Nanobody variants against a dinitrogenase iron-molybdenum cofactor biosynthesis domain

The starting design was a 118-residue nanobody that lay against its target with both its CDR loops and a framework face. The target was a dinitrogenase iron-molybdenum cofactor biosynthesis domain-containing protein from Eubacteriales. All structures and binding outcomes here were computed, not measured.

Target sequence: MKGNWRVAVASLDGKVVNEHFGRAKEFLIVDIAPDGTYTFLEKRPVARLCMSGDHSQESLEATVSALGDCAAVLVSRIGITAKRALEKNRISVFEQPDLIDSALSKLAKYFAKTNFTVPEE

Starting design: QVQLVESGGGLVQAGGSLRLSCAASGFTFSISLMAWFRRAPGKEREFVAAIQLASGNTFYTDSVKGRFTISRDHAKNTVSLQMNSLRPEDTAVYYCATSLEDEMPDYWGQGTRVTVSA

Folding the sequences together gives this model.
Amino acid sequence: MKGNWRVAVASLDGKVVNEHFGRAKEFLIVDIAPDGTYTFLEKRPVARLCMSGDHSQESLEATVSALGDCAAVLVSRIGITAKRALEKNRISVFEQPDLIDSALSKLAKYFAKTNFTVPEE
Amino acid sequence: QVQLVESGGGLVQAGGSLRLSCAASGFTFSISLMAWFRRAPGKEREFVAAIQLASGNTFYTDSVKGRFTISRDHAKNTVSLQMNSLRPEDTAVYYCATSLEDEMPDYWGQGTRVTVSA
């Protein structure tokens, strides 16, 4: 039996998935239960990835580490380097510029439909 | 198949107005939300405005509040972005995006260019 799917949501207003991954100062952390219900857990601060070129790789690694308990992220957009870094760390990426409630509901159905699990290998 | 057609971009002087339109066609599923994003040269795509089609609820990024208005048009699955009091900082390619009620991939238009001269 699988536990909850933890999802990090990039949002400026707590209502819409409207923030680019690289611009996010914080993520809303949400757990989706196997029955499709979801619970808001916290706002989790992170360093902005696009604030400094000298620190962009360090900031990316710190952000990916800070989201290490998450199975997925919901963002409006994401750059290829950040997407690859998340995927290497078994964090799936969903670009879904939608209402948070709608995106989470769709994601819950997706997880249930595909038997989404942490990759075995 | 699904099409998003943006229109209304162009060149305008600061302080002027433009009205963008986005018409969505070819959908076999309901659209839950339509949104505008923009990309200025050398910058990341950023959110501008969204409208939930069923309710009419609207959402705006802070820098456009009071100047831009997103609204549903008379035609189904068509929205407009009325842009007033334009500033050079609003110069960007403006993209329409849709979110479907029950589909994971969302759709984006090709963009329409807005240039605001000083």

Numbering runs sequentially along each chain, with no antibody scheme. In the binder's CDR3, M104 sat among target F94, Q96, K106, L107 and Y110. Binder L33 in CDR1 and Q52 and F59 in CDR2 gathered around target L99, while framework residues F37, E44, R45, F47 and W108 covered target N18, H20, R23, S76, R77 and P97.

The first design made the edit E101W in CDR3, where the glutamate had only grazed target K106. The predicted effect on binding was unfavorable. The variant could not be placed reliably on the target, and so slight an original contact did not explain why.

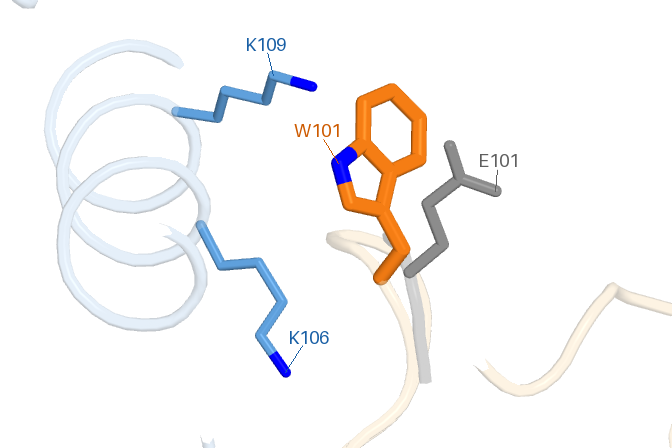
E101W overlaid on the earlier pose, with the old side chain gray, the new one orange, and target K106 and K109 blue. Each close-up shows one of several predicted models, with close polar atoms joined by dashes; the text counts only contacts that most of the models share.

The next design paired L33A with D106L. The leucine had rested against target D98 and L99, and the CDR3 aspartate against target P97. This variant was predicted to bind worse, and the starting design was kept. No dependable pose emerged. Alanine may have left a gap beside target L99, but either edit could have been responsible.

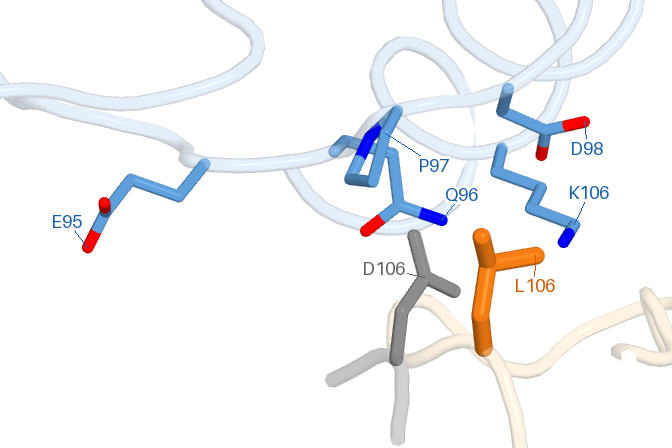
D106L beside target E95, Q96, P97 and D98.

A54R in CDR2 came together with P105K in CDR3. The alanine had made no lasting target contact, and the proline had just brushed target Q96. Predicted binding was greatly improved, and both edits were carried forward. R54 still had no steady partner and K105 still only brushed target Q96, but binder S32 gained a hydrogen bond to target D98 and binder F47 reached target L12. The benefit seemed indirect: removing proline may have let CDR3 settle, or added positive charge may have suited the acidic surface around target D98. Neither edit was tried alone.

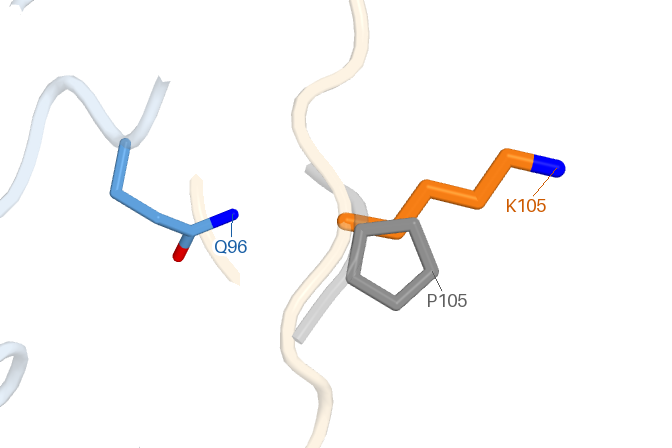
P105K next to target Q96.

On that background, F59Q and M104D replaced a phenylalanine touching target K15, V16 and L99 and a methionine now nestled among target F94, Q96, K106 and L107. The pair was computed to be strongly unfavorable. The binder's position became uncertain, plausibly because two hydrophobic contacts had turned polar at once.

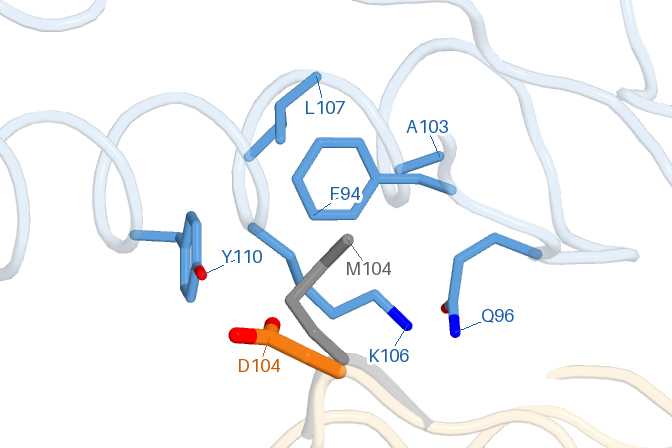
M104D overlaid on the earlier pose, among target F94, Q96, K106 and L107.

M104T changed only that methionine, at the site between the target's F94 strand and L107 helix. The variant was expected to bind far worse than the best design so far. It had no reliable pose. Short, branched threonine probably could not reach the surface that methionine had covered.

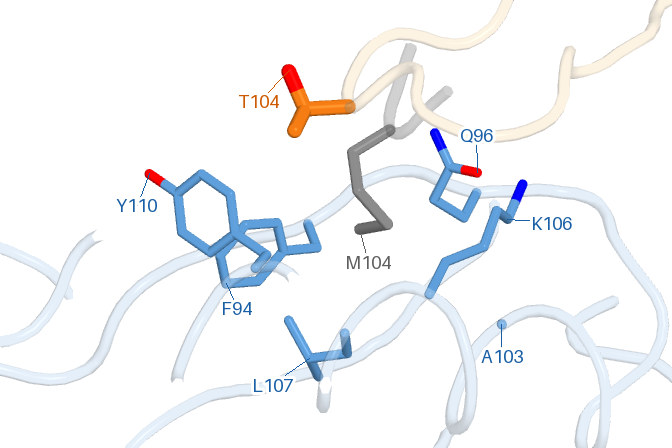
M104T overlaid on the earlier pose, with target F94, Q96, L107 and Y110.

D106F replaced an aspartate that, in the best design so far, formed a salt bridge with target R77 and lay against target P97 and the like-charged E95. Modelled binding was severely impaired. The new contacts could not be established, but any relief of repulsion from target E95 was apparently outweighed by the lost salt bridge or the added bulk.

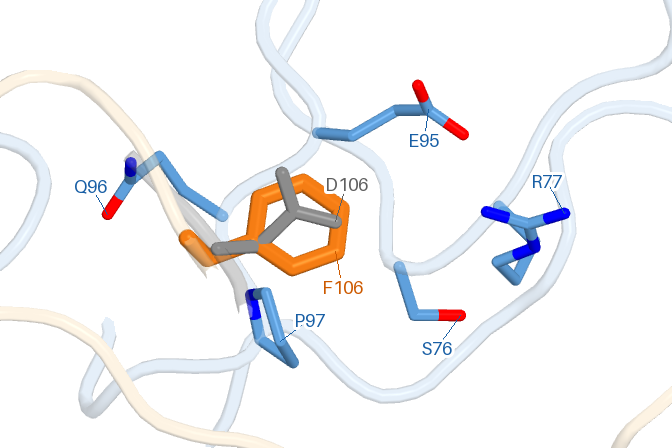
D106F near target R77, E95 and P97.

M104E put glutamate in place of the methionine lying against target F94 and L107. The edit was predicted to be highly unfavorable, and gave no trustworthy complex. Glutamate is about as long as methionine, which suggested that reach was not enough and that this largely hydrophobic site resisted burying a charge.

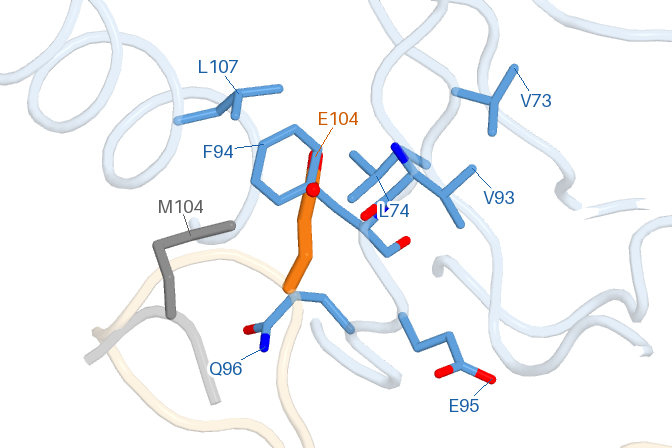
M104E overlaid on the earlier pose, near target F94, E95, Q96 and L107.

S32Y and S99N replaced two serines. Binder S32 had hydrogen-bonded to target D98, while binder S99 had touched the same residue and hydrogen-bonded to the backbone of target P97. The variant was computed to bind far worse. Its placement was unresolved, and either larger side chain might have crowded this close approach.

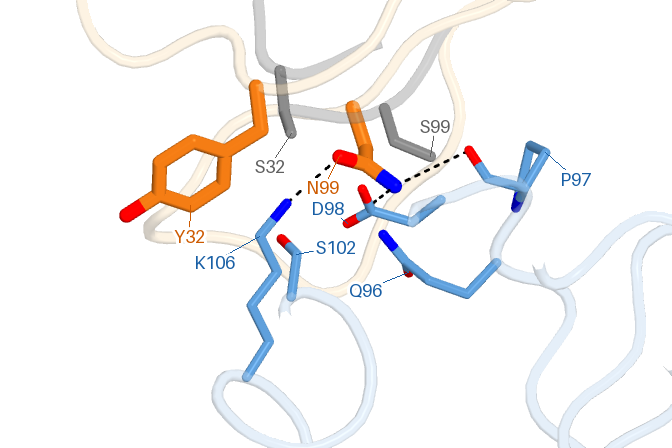
S32Y and S99N around target P97, D98 and S102.

Another design combined S99D with D106F, changing the serine bonded to the target's P97 backbone and the aspartate paired with target R77. Predicted binding was sharply impaired, with no convincing pose. An aspartate at binder position 99 might have repelled target D98, although D106F had already carried a large penalty alone.

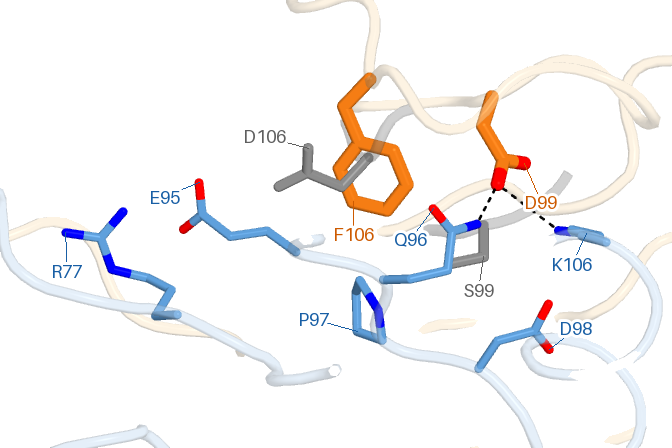
S99D and D106F with target R77, E95, P97 and D98.

S32R and K105E altered the serine bonded to target D98 and the lysine that skimmed target Q96. Together they were strongly unfavorable for modelled binding. Arginine could in principle pair with target D98, but no reliable structure supported that. Its bulk or the charge reversal in an already acidic CDR3 could have been the cause.

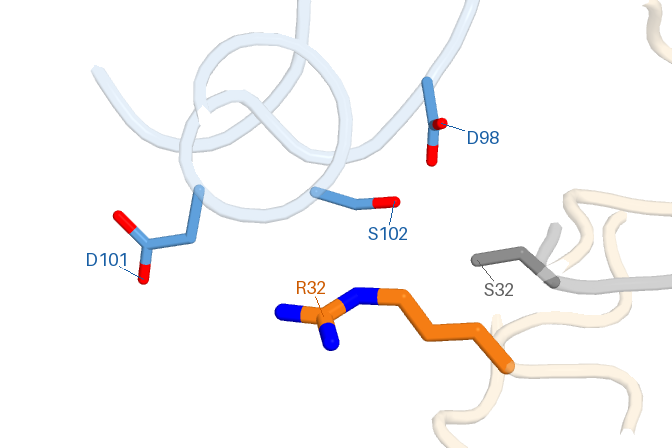
S32R near target D98, D101 and S102.

D106K reversed the charge of the aspartate lying between target R77 and E95. The variant was predicted to bind much worse, and its contacts remained undetermined. Lysine might have complemented target E95, so the result suggested that the pairing with target R77, or aspartate's compact shape, mattered more.

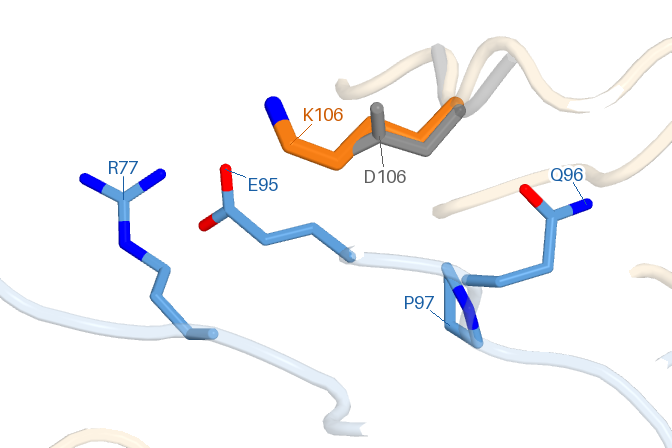
D106K beside target R77, E95 and P97.

S99H placed a ring where serine had touched target D98 and bonded to the backbone of target P97. Computed binding was heavily impaired. The binder found no clear seat, probably because histidine was too large to fit where the small hydroxyl had been.

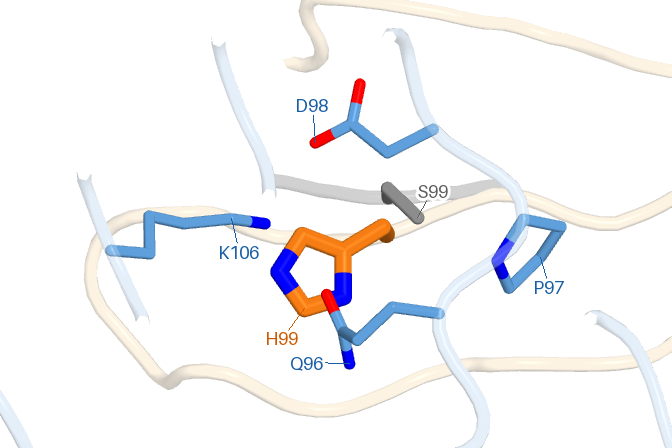
S99H overlaid on the earlier pose, by target Q96, P97 and D98.

Q52F exchanged the CDR2 glutamine that leaned on target L99. The predicted effect was very unfavorable, and no pose could be trusted. Phenylalanine often suits a leucine neighbor, but with binder L33 and F59 already around target L99, there may have been no room for another rigid ring.

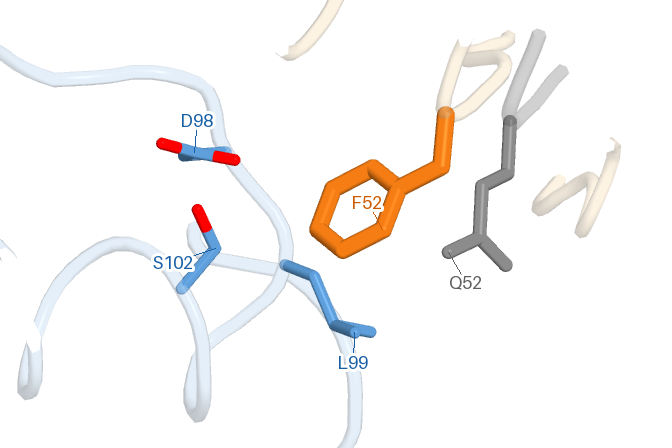
Q52F with target D98, L99 and S102.

S99D was then paired with K105P, replacing the serine bonded to target P97 and restoring the original proline where lysine lightly met target Q96. This variant was expected to bind far worse. Its arrangement on the target was unclear. An acid beside target D98 and a stiffer loop were both plausible causes, and the design did not separate them.

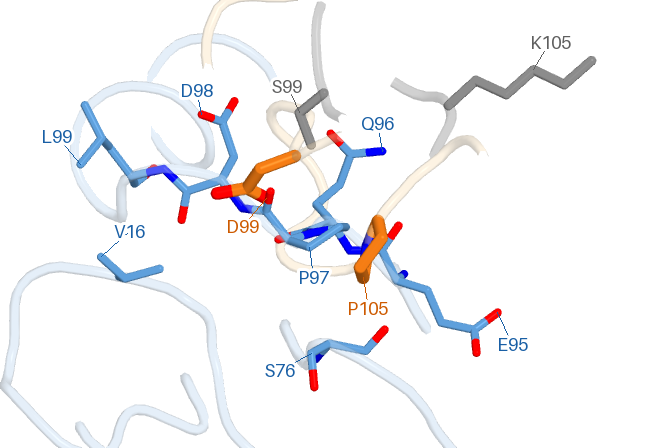
S99D and K105P overlaid on the earlier pose, near target Q96, P97 and D98.

D106L, this time alone, removed the aspartate that bridged to target R77 and touched target E95 and P97. Predicted binding was greatly impaired, again without a dependable pose. Aromatic, basic and aliphatic replacements had all fared alike, pointing to a preference for a small acidic side chain.

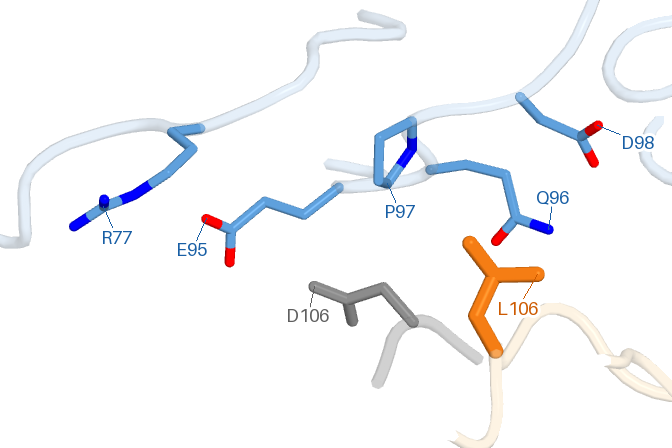
D106L alongside target R77, E95 and P97.

S32D changed the CDR1 serine that hydrogen-bonded to target D98. The edit was predicted to be favorable, and it joined A54R and P105K in the best design so far. The hydrogen bond disappeared, and D32 made only glancing contact with target L99. These contacts did not explain the gain, especially with an acidic target residue nearby, but they implied that the serine's bond was dispensable.

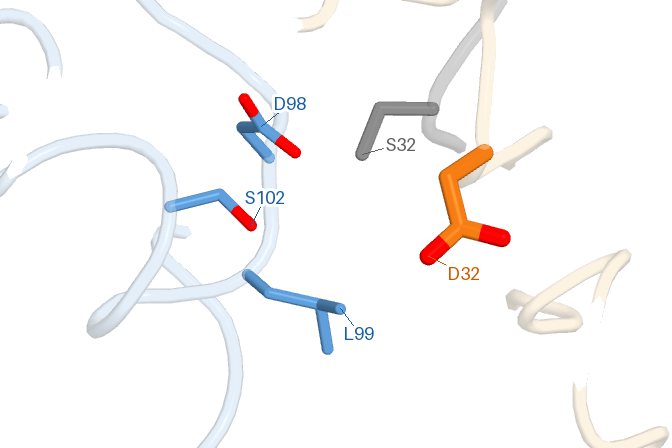
S32D near target D98, L99 and S102.

M104F put an aromatic ring in place of the methionine among target F94, Q96, K106 and L107. The variant was computed to bind worse. Phenylalanine kept the same neighbors, and binder E46 gained contact with target R23. The penalty was milder than those of the earlier polar replacements, suggesting that hydrophobicity preserved the pose while flexible methionine fitted the site better.

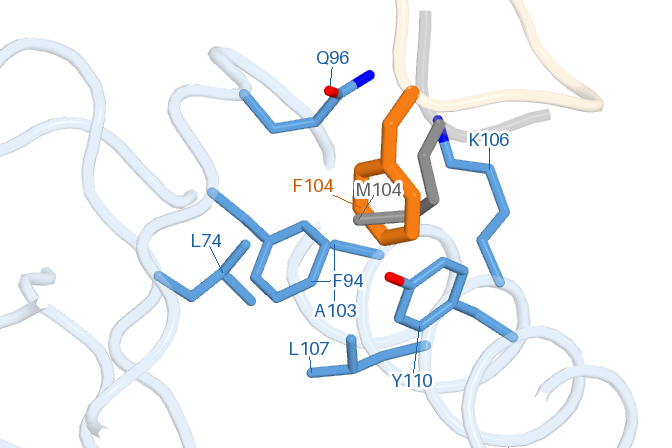
M104F among target F94, Q96, K106 and L107.

S99Q and E101Y replaced the serine bonded to the target's P97 backbone and the glutamate at the fringe of target K106. Modelled binding was severely impaired. The complex was too uncertain to read. Both positions had fared poorly with larger residues before, so either edit could have contributed.

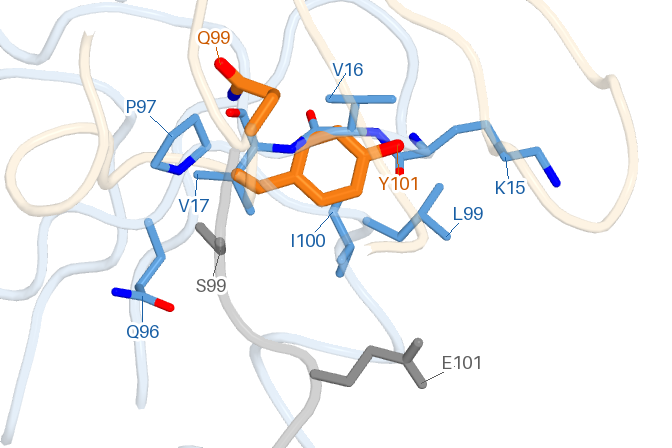
S99Q and E101Y overlaid on the earlier pose, with target V16, Q96, P97 and L99.

E103D shortened a CDR3 residue whose backbone hydrogen-bonded to target K106. The predicted effect was unfavorable. That bond survived, binder M104 and K105 gained backbone hydrogen bonds to target Q96, and M104 reached target Y110. However, binder S99 lost its bond to target P97, and binder W108 and E44 lost their packing against target P97 and R23, respectively. The binder seemed to have shifted, giving up more than it gained.

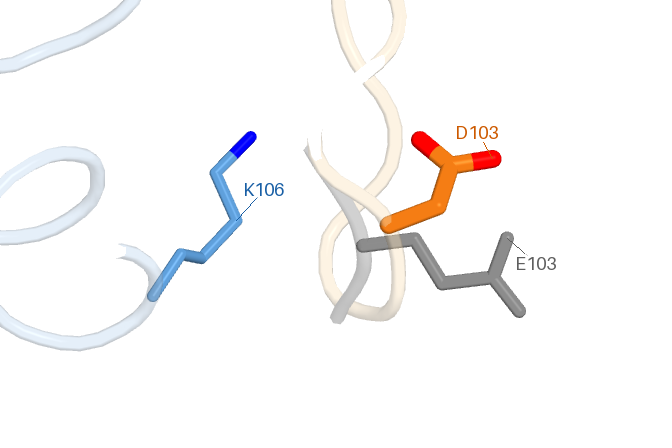
E103D beside target K106.

The best design overall carried S32D, A54R and P105K. It was predicted to bind far better than the starting design, and its interface was modelled with moderate confidence.

Final design: QVQLVESGGGLVQAGGSLRLSCAASGFTFSIDLMAWFRRAPGKEREFVAAIQLRSGNTFYTDSVKGRFTISRDHAKNTVSLQMNSLRPEDTAVYYCATSLEDEMKDYWGQGTRVTVSA

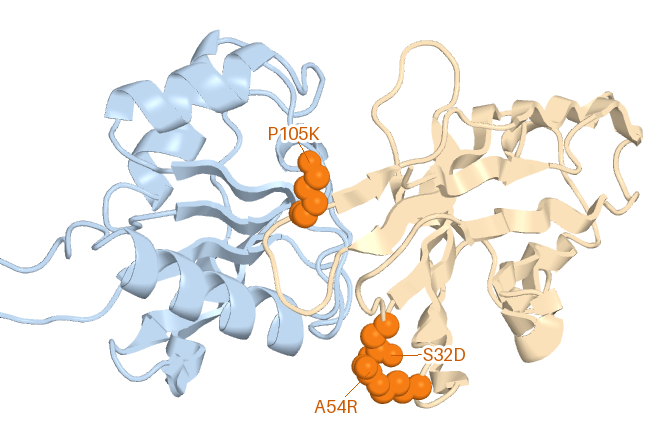
The whole final complex, with the target pale blue, the binder pale orange, and side chains that differ from the start as orange spheres.

For this target, the predictions favored a flexible hydrophobic side chain at binder position 104, against target F94, Q96, K106 and L107. Methionine did best, phenylalanine less well, and threonine and glutamate poorly. They favored a small hydrogen-bonding serine at binder position 99, against the target's P97 backbone. They also favored aspartate at binder position 106, beside target P97, although its salt bridge to target R77 was absent from the final model. Around target L99, the preferred binder kept L33, Q52 and F59, of which only Q52 was tested alone. Framework aromatics F37, F47 and W108 supplied further packing, while binder E44 hydrogen-bonded to target H20 and binder E46 formed a salt bridge with target R23, though none of these was varied.

The predicted gains came from binder positions with little direct contact in the final model: aspartate at 32, and arginine at 54 together with lysine at 105. The changes to avoid were polar or charged residues at 104, larger residues at 99, loss of the acid at 106, a shorter acid at 103, and aromatic rings at 52 or 101.